Engineer: The site on our target, a DUF2577 domain-containing protein, includes a tryptophan at the very end of the chain.

The target sequence is: MPDNQWIDNMKRIMLQAVEAGDPCDLLPGTVVSVSPAAVQIDQKTTVKGGQVLVPQRLTDHTETMVIPELGEVSVTVKSGLKPGEQVLLLQKKGGQQYLVLDRW

The starting minibinder, 63 residues long, is: SLFELLQVFLEKVNNPDTFGKFFVKQSVKHGQYDLLKEFYEKFKKFFSKELQEEIKKIIKENQ

What surrounds that tryptophan?

Analyst: Target W104 follows a strand carrying D102 and R103. The site also takes in a helix running through W6, M10, M14 and V18, and a loop leading through C24 into a strand at L26. Every structure and binding verdict here is a prediction from modelling, not a measurement.

Engineer: The first trial is K21->I, in the binder's second helix, where lysine grazes target W104. Is predicted binding worse?

Analyst: Yes, worse. Isoleucine rests against W104, but binder F9 loses target V18. The contacts don't clearly explain the drop.

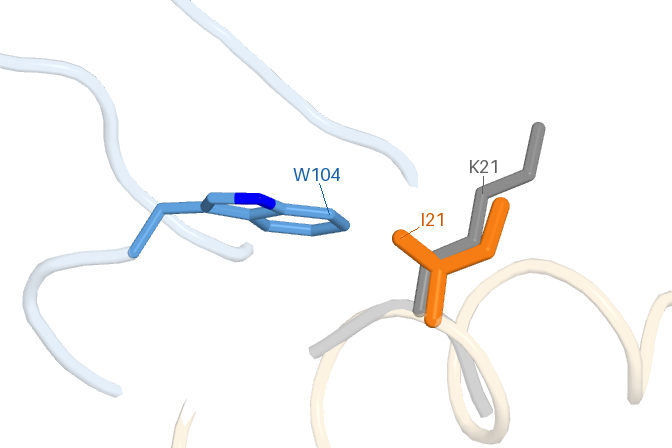
K21->I beside target W104, with the old side chain gray, the new one orange and the target's residues blue. Dashes in these pictures mark polar contacts in a single prediction; the discussion ignores those that don't recur across predictions.

Engineer: Binder F19 meets target M10, M14 and L26, and binder Q26 meets W6 and M10. Does F19->Y/Q26->L push predicted affinity up or down?

Analyst: Far down, with no reliable placement of the binder. A hydroxyl may be unwelcome in F19's greasy surroundings, but either change could be responsible.

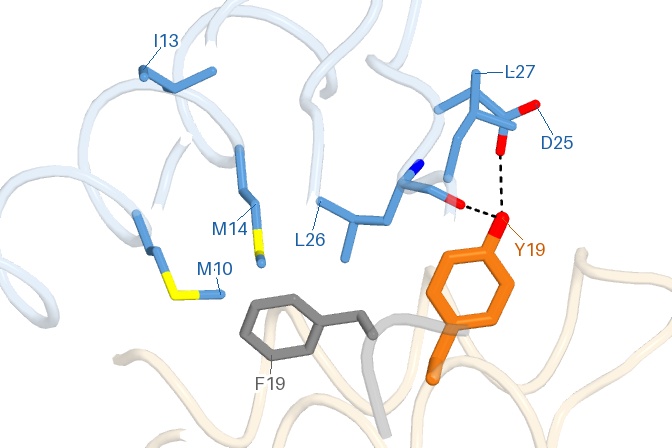
F19->Y near target M10, M14 and L26.

Engineer: L6->V/Q26->I alters the first-helix leucine touching target M14, along with that same glutamine. True or false: it is predicted to bind less tightly than the best design so far.

Analyst: True, much less, and the pose is again uncertain. Both new residues branch close to the backbone, which helices tend to dislike, though their effects can't be separated.

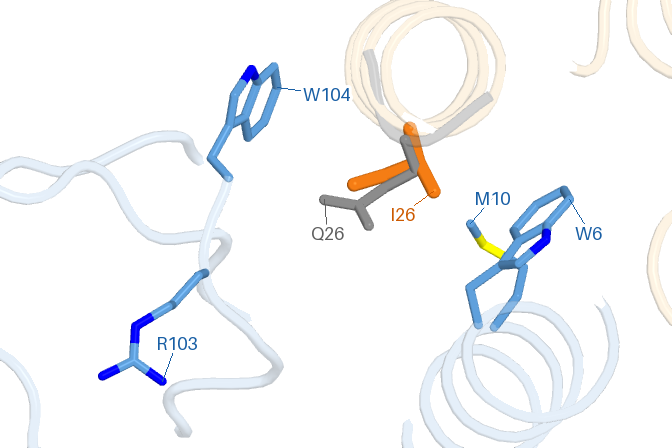
Q26->I near target W6, M10 and R103.

Engineer: Binder S27, in the second helix, just brushes target W6. Any predicted binding penalty from S27->N?

Analyst: None, and no bonus either. Asparagine is equally distant, so this position probably contributes little.

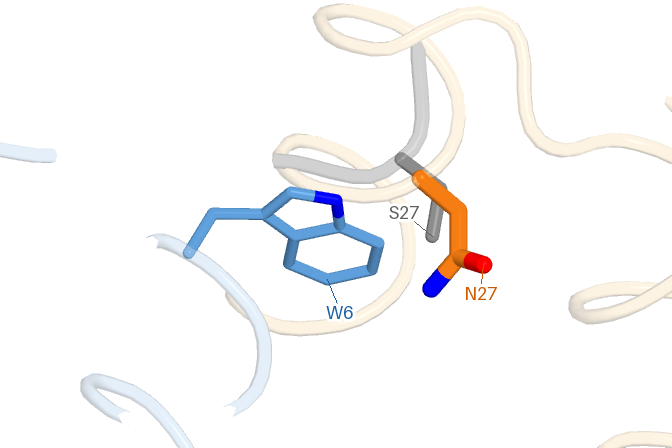
S27->N beside target W6.

Engineer: Binder F9, in the first helix, sits among target M14, A17, V18 and L26. Should F9->Y be considered a downgrade?

Analyst: Yes, a predicted downgrade. Tyrosine trades V18 for C24, binder V13 loses C24 and L26, and binder N14 loses its backbone hydrogen bond to C24. Accommodating the hydroxyl probably displaces the binder's adjoining loop.

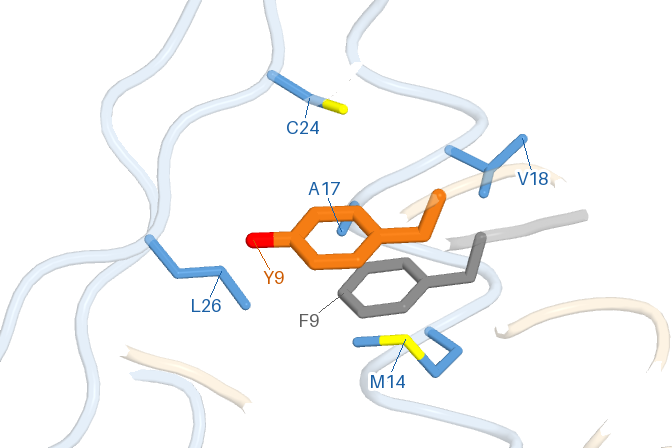
F9->Y among target M14, A17, V18, C24 and L26.

Engineer: K21->A shortens the binder lysine skimming target W104. Is this variant expected to bind worse?

Analyst: No, they're comparable. Alanine also makes only glancing contact. The lysine seems dispensable, so the isoleucine result probably reflects something about isoleucine itself.

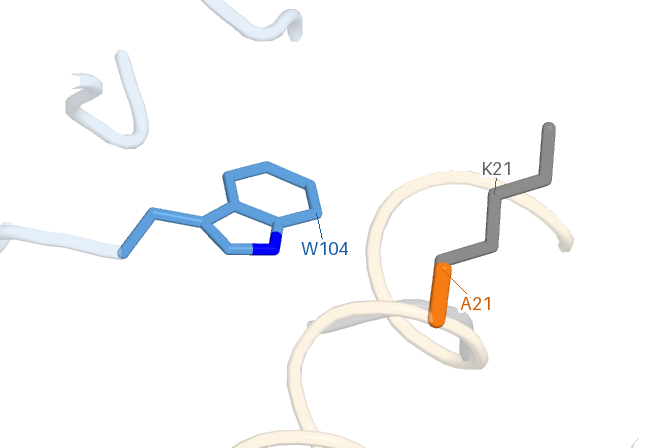
K21->A beside target W104.

Engineer: In the first helix, binder L2 touches target I7 and K11. Binder K12 touches V18, forms a salt bridge with D22 and bonds backbone to backbone with C24. Which way does L2->E/K12->N move predicted affinity?

Analyst: Down. Glutamate finds no lasting partner, while asparagine touches D22 without the salt bridge or backbone bond. Both positions give up nonpolar contact, so either could contribute.

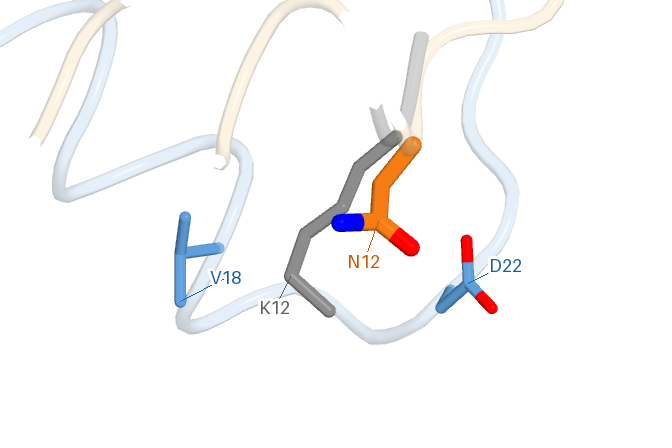
K12->N near target V18 and D22.

Engineer: K12->L/Q26->K replaces that lysine and the glutamine lying against target W6 and M10. True or false: predicted binding is weaker.

Analyst: False; it is predicted to bind more tightly, and becomes the best design so far. Binder L12 covers V18 and G21 and keeps the C24 backbone bond. Binder K26 retains W6, adding a salt bridge to D102 and a hydrogen bond to R103's backbone. Binder L5 and V8 also reach V18, while F9 exchanges it for L90. Better nonpolar cover and the new charge pair may both help. Both changes carry forward.

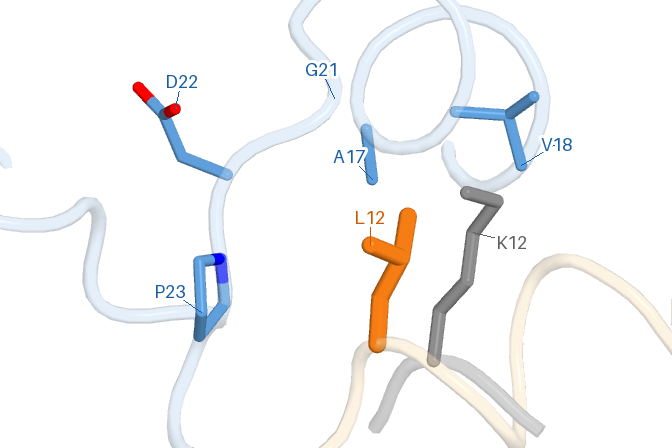
K12->L near target V18, G21 and D22.

Engineer: Binder L2 lies against target I7 and K11, and Q32, in a loop, now hydrogen-bonds to W6. Any predicted penalty from L2->D/Q32->N?

Analyst: Yes, a penalty. Aspartate pairs with K11, but loses I7 and approaches the like-charged target D8. Asparagine exchanges the W6 bond for one to N4 and touches P2. The new salt bridge apparently can't offset the combined costs.

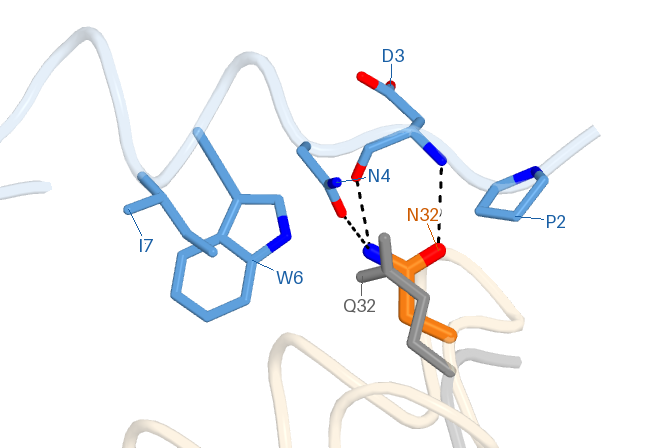
Q32->N near target P2, N4 and W6.

Engineer: Binder K26 engages target W6, D102 and R103. Is K26->L a downgrade from the best design so far?

Analyst: Yes, a large predicted downgrade. Leucine keeps W6 but can form neither polar link. This single change suggests that lysine's charged tip matters, and fits the poor showing of earlier variants with nonpolar residues here.

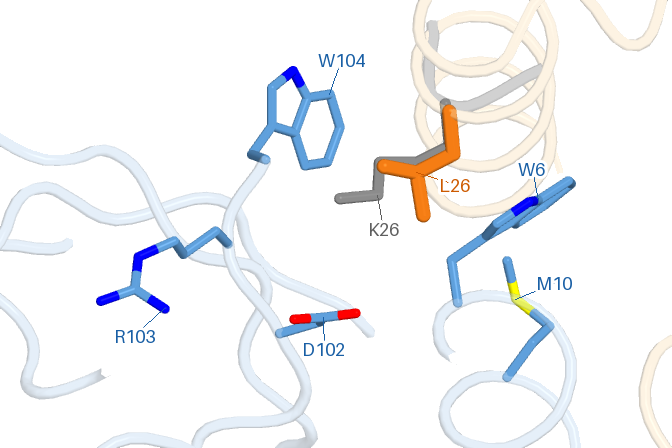
K26->L near target W6, D102 and R103.

Engineer: Binder L12 covers target V18 and G21. Is L12->N worse in predicted binding?

Analyst: Yes, worse. Asparagine keeps the C24 backbone bond but leaves both residues for D22, and binder L5 loses V18 too. A short polar side chain seems a poor cover for this patch.

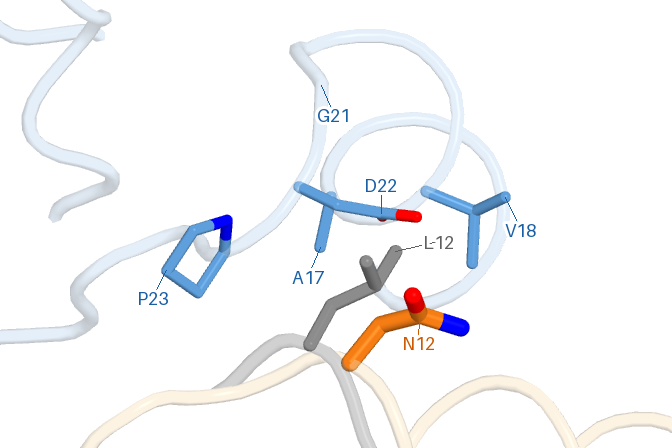
L12->N near target V18, G21 and D22.

Engineer: Binder V8 and L12 both touch target V18 from the first helix. Does V8->P/L12->K raise or lower expected affinity?

Analyst: It lowers it. Proline has no steady contact, while lysine touches V18 and D22 without its earlier salt bridge. Proline may distort the helix, so this doesn't settle lysine against leucine.

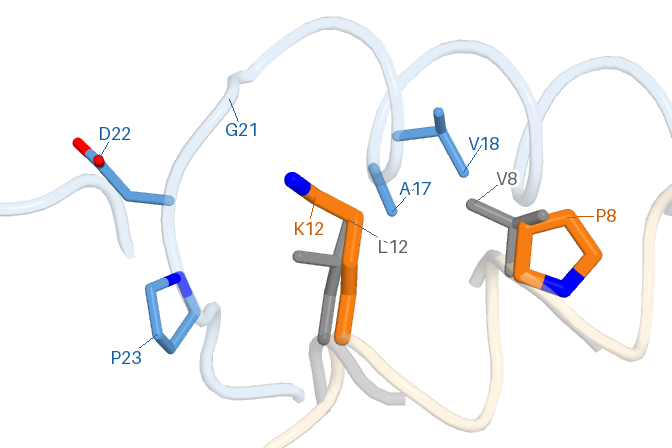
V8->P/L12->K near target V18 and D22.

Engineer: Binder L5 lies along the target helix, against K11, M14, L15 and V18. True or false: L5->Y weakens predicted binding.

Analyst: True, greatly. Tyrosine keeps only K11 and M14, and even the distant salt bridge from binder K26 to D102 disappears. The bulky ring probably shifts the whole binder.

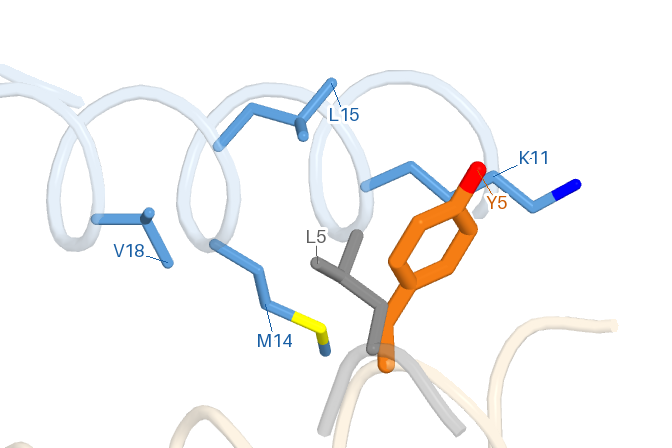
L5->Y against target K11, M14, L15 and V18.

Engineer: Binder L12 meets target V18 and G21, and L35, in the third helix, meets I7. Any predicted penalty from L12->I/L35->F?

Analyst: Yes, a large one. Isoleucine swaps G21 for A17, phenylalanine adds W6, and binder F19 loses M14. These modest differences don't explain the size of the drop, or which change causes it.

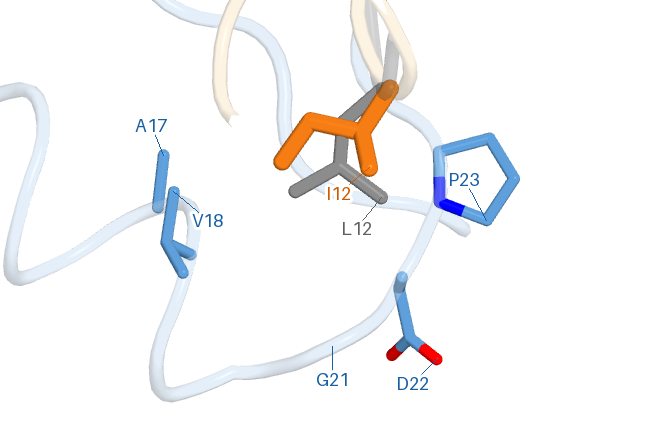
L12->I near target A17, V18 and G21.

Engineer: Binder K25, in the second helix, rests on target W104. Should we count K25->L as a downgrade?

Analyst: Yes, in the predictions. Leucine still touches W104, but binder F9 loses L90 and L12 loses G21. Lysine's flexible, charged chain may suit this chain end better, though the local contacts don't show why.

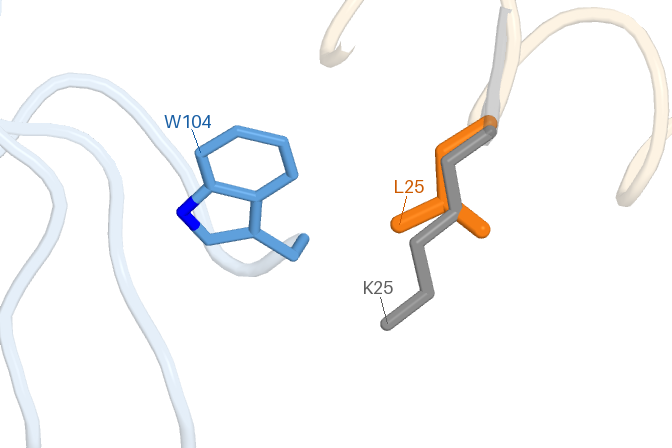
K25->L beside target W104.

Engineer: K26->V/Q32->K replaces the binder's link to target D102 and R103, and its hydrogen bond to W6. Is predicted binding worse?

Analyst: Yes, far worse, with no dependable pose. Valine cannot make lysine's polar links, a plausible cause given the leucine result, but the loop change may contribute.

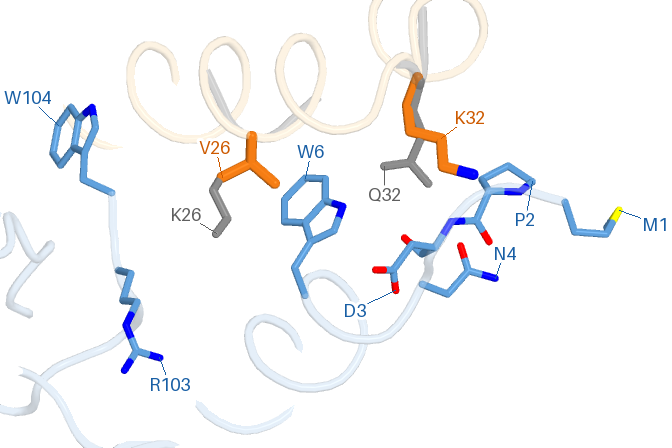
K26->V/Q32->K laid onto the earlier design's pose, near target N4, W6 and R103.

Engineer: Binder V8 touches target V18. Does V8->A send predicted affinity up or down?

Analyst: Up, making it the best design so far. Alanine still reaches V18, so the contacts don't explain the gain. It favors helices more than valine or proline does, and may steady the first helix.

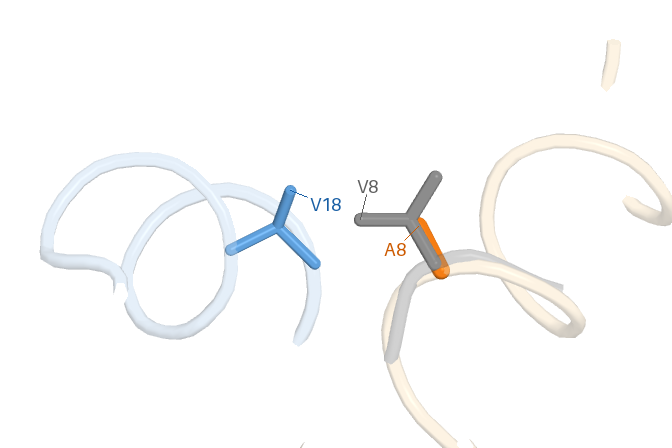
V8->A beside target V18.

Engineer: Which design is best overall?

Analyst: The one carrying V8->A/K12->L/Q26->K. It is predicted to bind far better than the start, with a confidently modelled interface.

Its sequence is: SLFELLQAFLELVNNPDTFGKFFVKKSVKHGQYDLLKEFYEKFKKFFSKELQEEIKKIIKENQ

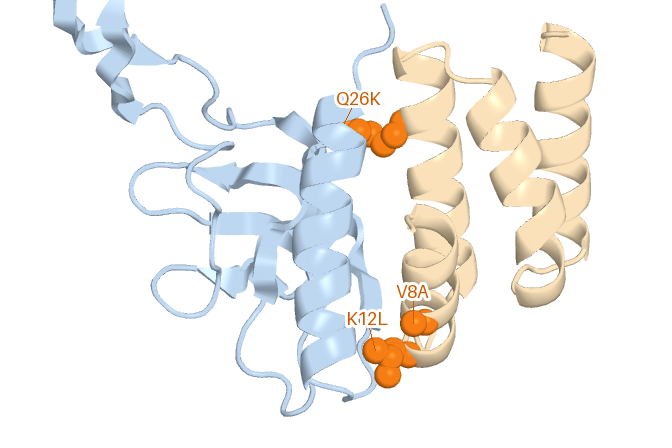
The final complex, with the target pale blue, the binder pale orange and the side chains that differ from the start as orange spheres.

Engineer: So what does this target want from a binder?

Analyst: The predictions favor closely fitted nonpolar side chains along the target helix: leucine at binder positions 5 and 12, alanine at 8 and phenylalanine at 9, covering the stretch from M14 to G21. At binder 26 they favor lysine, reaching past W6 to D102 and R103, and at 25 lysine over leucine beside W104.

Binder F19, F22 and F23 supply further aromatic contact, and N14 and N15 hydrogen-bond to the target from C24 to L26, though none is changed alone. Binder positions 21 and 27 tolerate alanine and asparagine respectively.

The predictions argue against tyrosine at 5 or 9, asparagine at 12, isoleucine at 21 and nonpolar residues at 26. Acidic residues at 2 and proline at 8 also look unfavorable, but only on the evidence of paired changes.